Minibinder design against a Cytophagales PIN domain-containing protein

The target is a PIN domain-containing protein from Cytophagales.

Target sequence: MINRVVVDTNLWISFLITRKYSFLETLINSNKIKLLFSSELLTEFIEVAKRPKFKSYFNESDLDRILQFMKEFSELIEIQSDVHLCRDENDDFLINLCIDGNANYLLTGDHDLLSIGVINNTKIVSYGDFMEEMSLH

Starting binder sequence: NEAKELAEETLDAAREYAEENGELTDDIKEALDKLKEAAENADVDKALDTLAKYAKKMSFRVLKYLIYVVLLVIELKANQ

Predicted structure:
Amino acid sequence: MINRVVVDTNLWISFLITRKYSFLETLINSNKIKLLFSSELLTEFIEVAKRPKFKSYFNESDLDRILQFMKEFSELIEIQSDVHLCRDENDDFLINLCIDGNANYLLTGDHDLLSIGVINNTKIVSYGDFMEEMSLH
Amino acid sequence: NEAKELAEETLDAAREYAEENGELTDDIKEALDKLKEAAENADVDKALDTLAKYAKKMSFRVLKYLIYVVLLVIELKANQ
Repeated sequence: MINRVVVDTNLWISFLITRKYSFLETLINSNKIKLLFSSELLTEFIEVAKRPKFKSYFNESDLDRILQFMKEFSELIEIQSDVHLCRDENDDFLINLCIDGNANYLLTGDHDLLSIGVINNTKIVSYGDFMEEMSLH
Repeated sequence: NEAKELAEETLDAAREYAEENGELTDDIKEALDKLKEAAENADVDKALDTLAKYAKKMSFRVLKYLIYVVLLVIELKANQ
């Protein structure tokens, strides 16, 4: 079974800056996960990555590598749901991406998202907890 | 250079696909024009801004073409 995974924007930014996403690459290359993406998530990732406070932490080669990674290993999902569950309504698109993409996991460090716990078939977990869960199998 | 030629070829392919499928809206025409300018100038910021602005206004096939163009613009900048 291939797990369908959404990575939140801030976690993508963390991967851009730290370059620590080889665990995901391993899971993708062994056909254990598929990443889900959307136009909204791409837009937010680009907008956040361009902020001055992040620009000094990565170069254009880092940006090239992570965008190529997203392009090659992600399924694009058209968000059509309009569920409103988040305290910050700007995060509702992540929930709607999970619903419309039939996600099994949403990976996030956001306390408000983590407090939701589960929506439909999607477990909302930290990256650390996800790594532990995937390592048991 | 090779990346610039490929970016122009990819933009032409995106335009042709959009036209054949009835998807060549004014928004897509503008996105293609801006990406052409970005490729001509190796302007990564303009390429990223254009992608972010128009990503929700196109089909997945057109979007994949434009993501590839952005990657080529990044390559052009890296080669300066």

Every structure and outcome here is a computed prediction, and none is measured in an assay.

1. The binder swap I74R is predicted to impair binding. In the starting design, I74 on helix 4 rests against target E60 and D64. Arginine might seem a natural partner for two acids, but the mutant has no reliable pose, so its contacts cannot explain the result. Possibly the site suits compact packing against the carbon portions of those side chains. The starting design remains the running best.

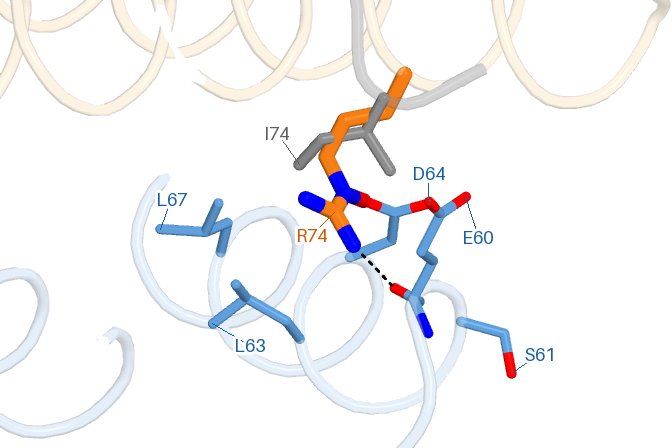
Binder swap I74R is shown with the old side chain in gray, the new one in orange and target E60, S61, L63, D64 and L67 in blue. Throughout, dashed lines are the polar contacts of just the one model drawn; the discussion ignores those that don't recur across predictions.

2. With K56S and F60D together, predicted affinity decreases. Binder K56, in a loop, lies against target S39 and E40, while F60 on helix 4 covers target L76, I77 and E78. Both replacements are shorter, and aspartate could bring a like charge near target E78. The mutant cannot be placed with confidence, and neither swap is kept.

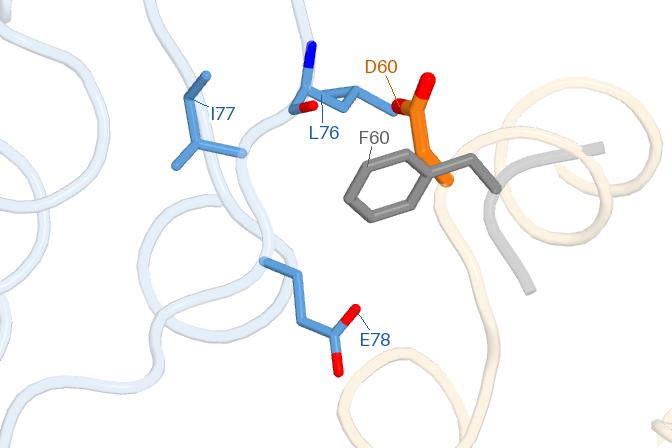
Binder swap F60D is shown beside target L76, I77 and E78.

3. The mutant carrying L48Y and L51F is predicted to bind more weakly. Both leucines sit on binder helix 3 and touch target I46, with L51 also reaching target L42. Aromatic rings may be too bulky for this aliphatic patch, although there is no dependable pose in which to see a clash. Both leucines stay.

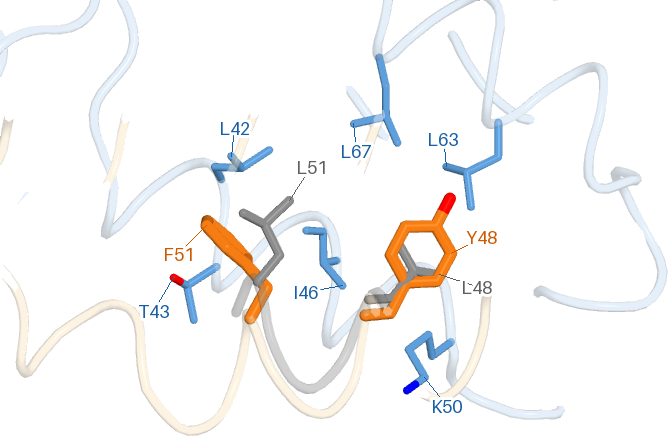
Binder swaps L48Y and L51F appear with target L42, T43, I46, K50, L63 and L67.

4. Combining V44P with F60W is predicted to be harmful. Binder V44 on helix 3 only grazes target E60, whereas F60 lies across target L76 to E78. Proline could disturb the helix, or tryptophan could be too large for its site. The new contacts are uncertain, the two causes cannot be separated, and the pair is dropped.

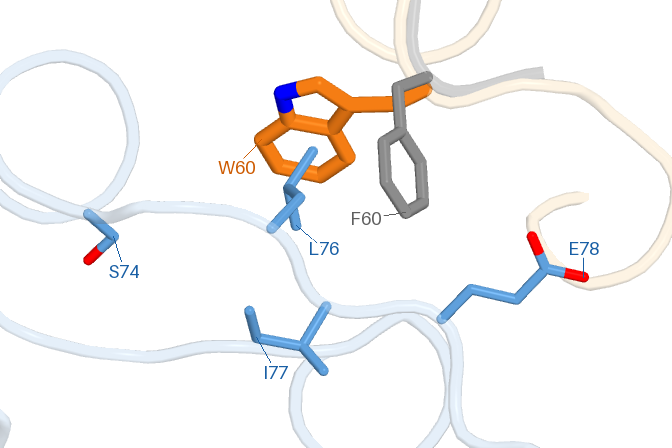
Binder swap F60W is laid onto the earlier design's pose, near target S74, L76, I77 and E78.

5. The pair L32I and Y68E is predicted to improve binding. Binder position 32, on helix 2, has no consistent target contact before or after. On helix 4, Y68 leans on target K71, and E68 keeps that contact while adding a salt bridge to the same lysine. The new charge pair is the likely explanation, though a contribution from L32I cannot be excluded. Both swaps enter the running best.

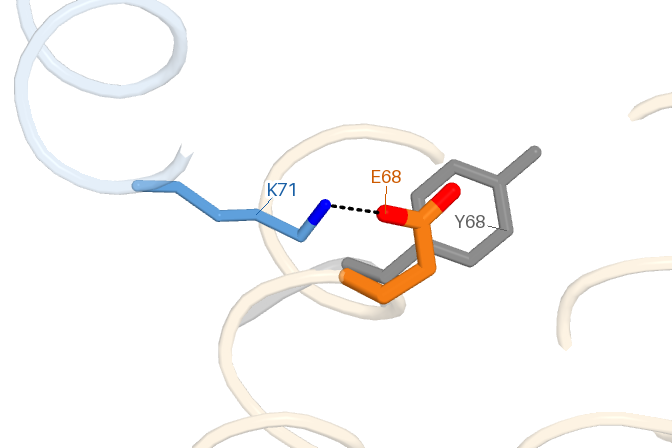
Binder swap Y68E is shown next to target K71.

6. When F60D is paired with L71V, predicted binding is reduced. In the running best, F60 touches target L76, and L71, further along helix 4, meets target L67 and Q68. Valine has less reach than leucine and is less favorable in a helix, but no trustworthy pose confirms lost packing. F60D has now appeared in two unfavorable mutants, neither time alone. The running best stands.

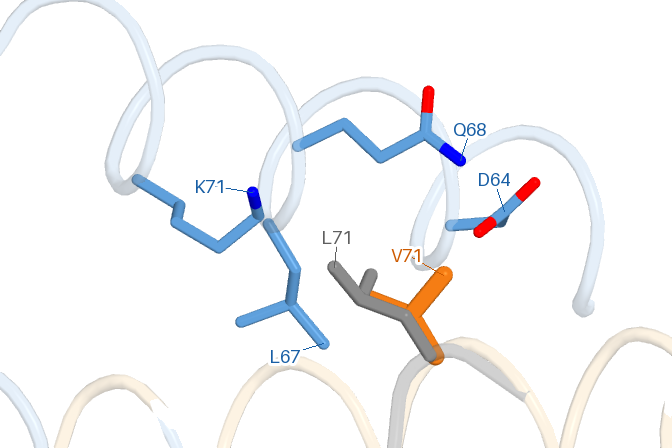
Binder swap L71V appears with target D64, L67, Q68 and K71.

7. D49E alone is predicted to impair binding. Binder D49 on helix 3 forms a salt bridge with target K50, and the mutant's contacts are unresolved. Glutamate preserves the charge and adds just one methylene group, which suggests that side-chain length and geometry matter here as well as charge. Aspartate is retained.

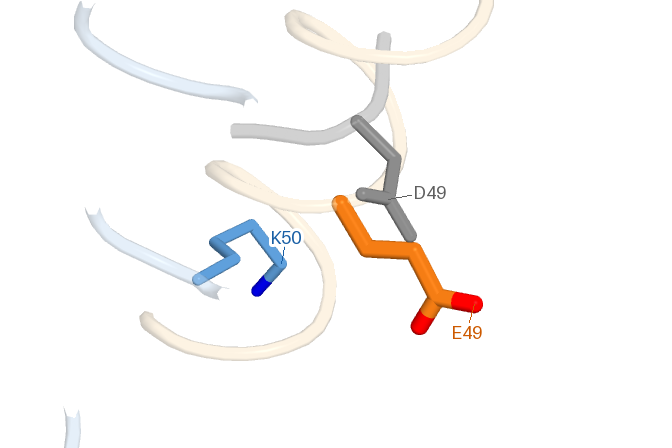
Binder swap D49E is shown beside target K50.

8. With L48F and K77V, predicted affinity decreases sharply. Binder L48 sits against target I46 and L63, while K77, near the end of helix 4, only brushes target E60. No reliable arrangement emerges for the mutant. A second aromatic at position 48 fits the idea that space there is limited, but removing a lysine near an acid could also cost something. Both swaps are discarded.

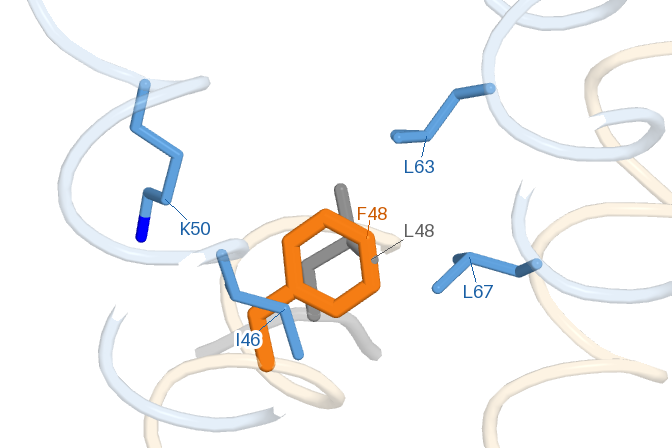
Binder swap L48F appears among target I46, K50, L63 and L67.

9. The A52L and L63A mutant is predicted to bind far more weakly. Binder A52 on helix 3 nestles against target T43 and I46, with a backbone hydrogen bond to that threonine, and binder L63 on helix 4 touches target S39. Enlarging the alanine may push the surfaces apart, while trimming the leucine may leave a gap. Without a credible pose, either remains possible, and neither swap goes forward.

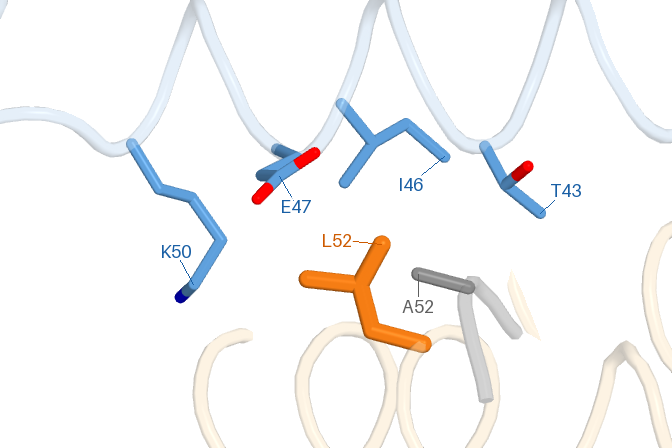
Binder swap A52L is shown with target T43, I46, E47 and K50.

10. Together, D45E and L51E are predicted to be very harmful. Binder D45 on helix 3 makes salt bridges with target K50 and K55, plus a backbone hydrogen bond to the former. Binder L51 lies against target L42 and I46. Burying a carboxylate against those hydrocarbon side chains is a plausible penalty, although the longer acid at 45 may also matter. The mutant's placement is uncertain, and it is set aside.

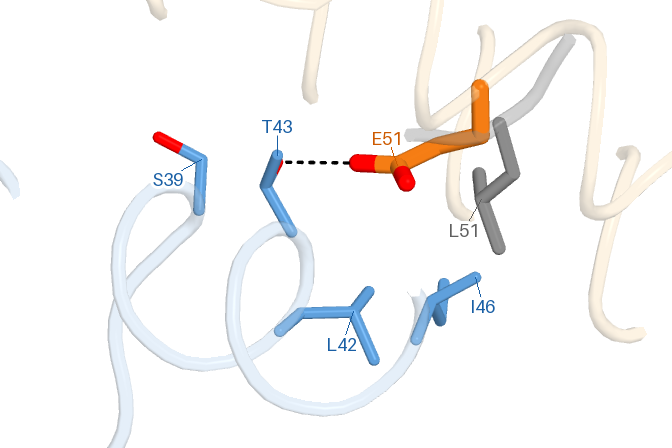
Binder swap L51E appears beside target S39, L42, T43 and I46.

11. With F60N alone, predicted affinity increases greatly. Binder N60 touches target L76, as the phenylalanine does, and binder L63 gains a contact with that same target leucine. The gain belongs to this one swap, though the modest change in contacts only partly explains its size. A smaller, neutral residue may let helix 4 settle closer without the charge that aspartate would bring near target E78. F60N joins the running best.

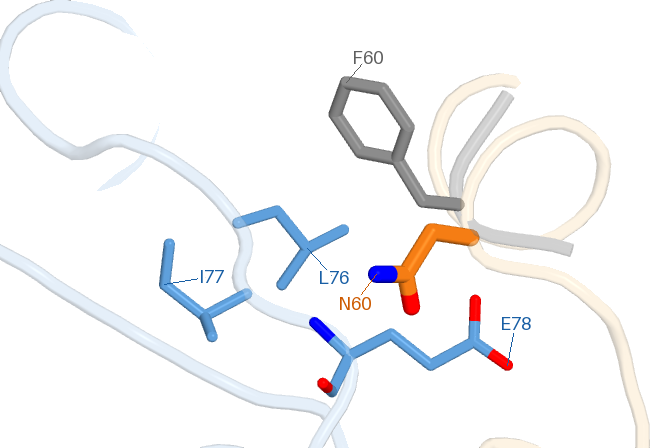
Binder swap F60N is shown with target L76, I77 and E78.

12. L51Y combined with L71V is predicted to impair binding severely. In the running best, L51 contacts target L42 and I46, and L71 spans target L67, Q68 and K71. The mutant yields no dependable contacts to compare. Crowding at 51 and lost reach at 71 would both agree with earlier mutants, but neither is isolated. The two leucines remain.

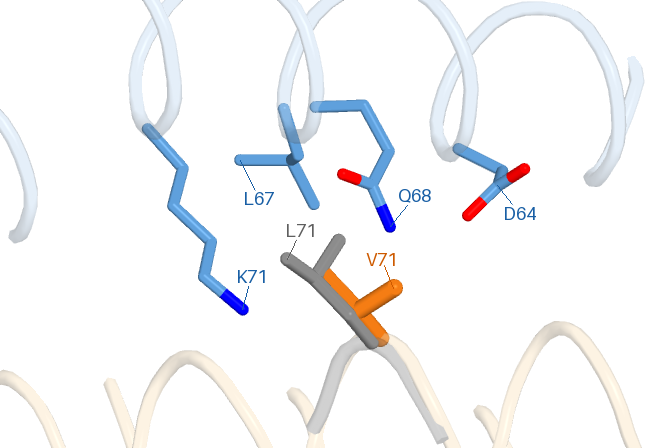
Binder swap L71V is drawn near target D64, L67, Q68 and K71.

13. For A55D with E68Y, predicted binding is greatly reduced. Binder A55 on helix 3 makes only glancing contact with target S39 and T43, and E68 holds the salt bridge to target K71. Restoring tyrosine removes that charge pairing, while aspartate at 55 may be crowded or repelled by nearby target E40. The pose is too uncertain to tell which matters, and the running best is kept.

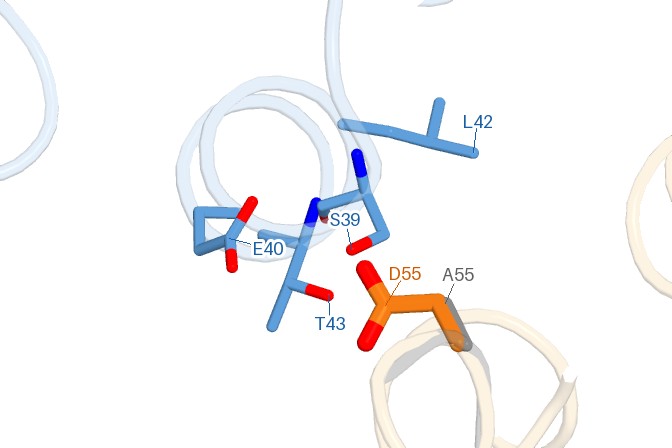
Binder swap A55D is laid onto the earlier design's pose, beside target S39, E40, L42 and T43.

14. I67L and K77F together are predicted to be harmless, with no clear gain. On binder helix 4, I67 touches target L42, whereas the new leucine touches target K71. Binder F77 rests on target E60, as K77 does in the running best. The salt bridge from binder E68 to target K71 disappears, so it is either dispensable here or offset by other changes. Neither swap is carried forward.

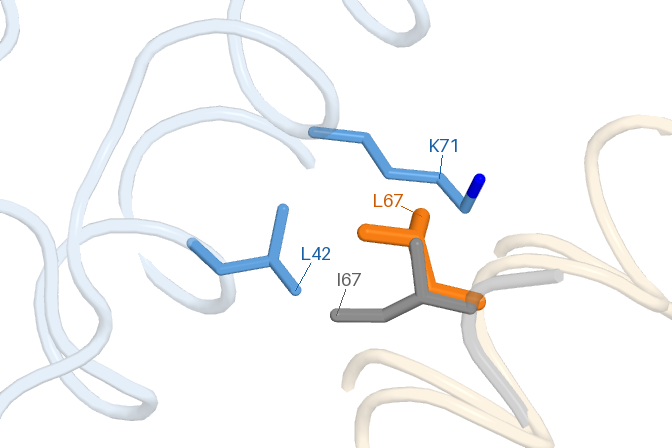
Binder swap I67L appears with target L42 and K71.

15. The mutant with L48Y and A52K is predicted to bind much more weakly. Binder L48 contacts target I46 and L63, and A52 sits against the same isoleucine. Both swaps add bulk and polarity over a hydrophobic patch, which may be why no convincing pose is found. The result echoes earlier enlargements at these positions, again without separating their effects. Both are rejected.

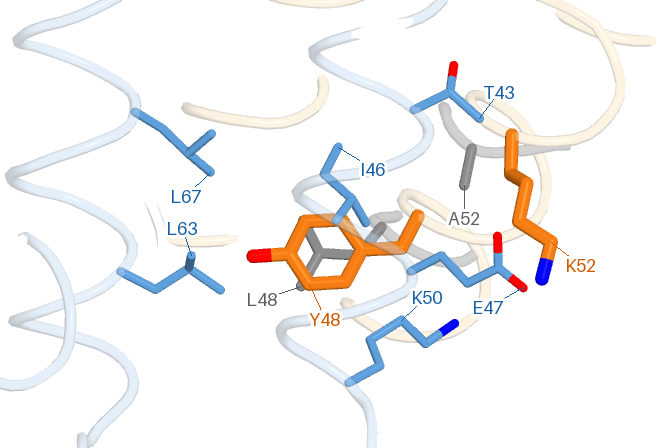
Binder swaps L48Y and A52K are shown with target T43, I46, E47, K50, L63 and L67.

16. With D45Y and A55Y, predicted affinity decreases steeply. Binder D45 pairs with target K50 in the running best, and A55 skims target S39 and T43. Tyrosine cannot supply that salt bridge at 45 and may not fit at 55, though the mutant's own contacts cannot be established. The running best is unchanged.

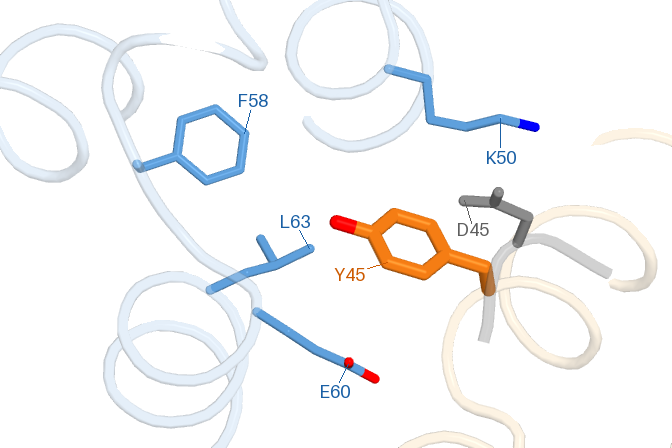
Binder swap D45Y appears near target K50, F58, E60 and L63.

17. The R61K and L71M mutant is predicted to bind more tightly. Both positions are on binder helix 4, where neither residue at 61 makes a lasting target contact. M71 keeps the leucine's contacts with target L67, Q68 and K71, and binder E68 gains packing against target K71. Flexible, unbranched methionine may follow this surface more closely, although an indirect effect of R61K is possible. Both swaps pass into the running best.

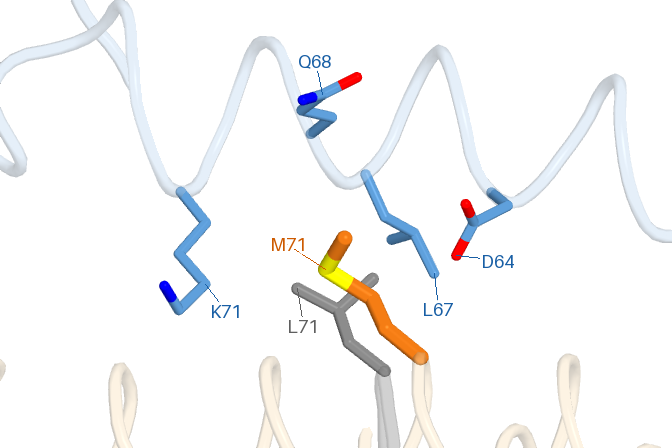
Binder swap L71M is shown with target D64, L67, Q68 and K71.

18. With K46G and V62I, predicted binding is essentially unchanged. Binder position 46 on helix 3 and position 62 on helix 4 have no persistent target contacts in either design. That may explain the tolerance, even for glycine, which usually destabilizes a helix. The swaps are not adopted.

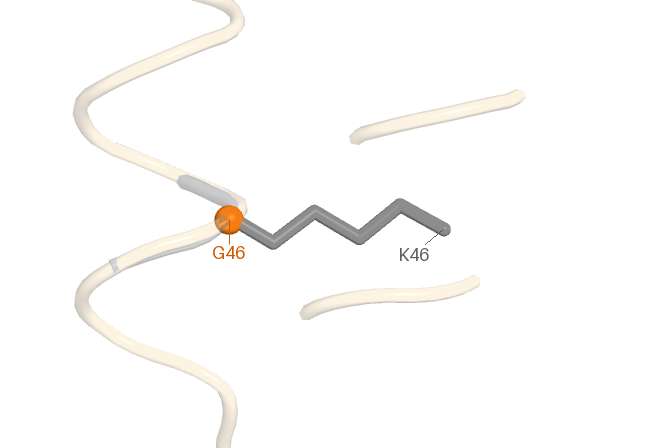
Binder swap K46G is shown with no target residue close enough to draw.

The best design overall carries L32I, F60N, R61K, Y68E and L71M. It is predicted to bind far more tightly than the starting design, and its interface is modelled with confidence.

Final binder sequence: NEAKELAEETLDAAREYAEENGELTDDIKEAIDKLKEAAENADVDKALDTLAKYAKKMSNKVLKYLIEVVMLVIELKANQ

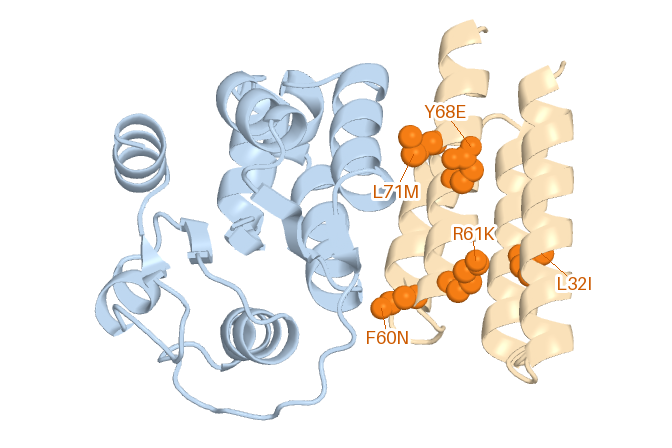
The whole final complex shows the target in pale blue and the binder in pale orange, with side chains that differ from the start as orange spheres.

Against this target, the predictions favor aliphatic packing from binder helices 3 and 4, bordered by acids that meet target lysines. On helix 3, that means leucines at 48 and 51 and a small alanine at 52, together covering target L42, I46 and L63. Binder D45 pairs with target K50 and K55, and D49 with target K50. In the following loop, binder K56 lies against target S39 and E40.

On helix 4, the clearest preference is neutral asparagine at 60, which in the final model hydrogen-bonds to the backbone of target L76, while binder L63 and K64 also touch that residue. Binder I67 meets target L42 and K71, and leucine appears tolerable in its place. Glutamate at 68, facing target K71, and methionine at 71, across target L67, Q68 and K71, are favored, though each arrives with a second swap. Isoleucine at 74 covers target E60, L63 and D64.

The predictions argue directly against lengthening binder D49 to glutamate or placing arginine at 74. Less certainly, because the evidence comes from paired swaps, they discourage aromatics at binder positions 48 and 51, charge at 51, larger residues at 52 and 55, proline at 44, replacing D45, shortening K56 or L63, aspartate or tryptophan at 60, and valine at 71.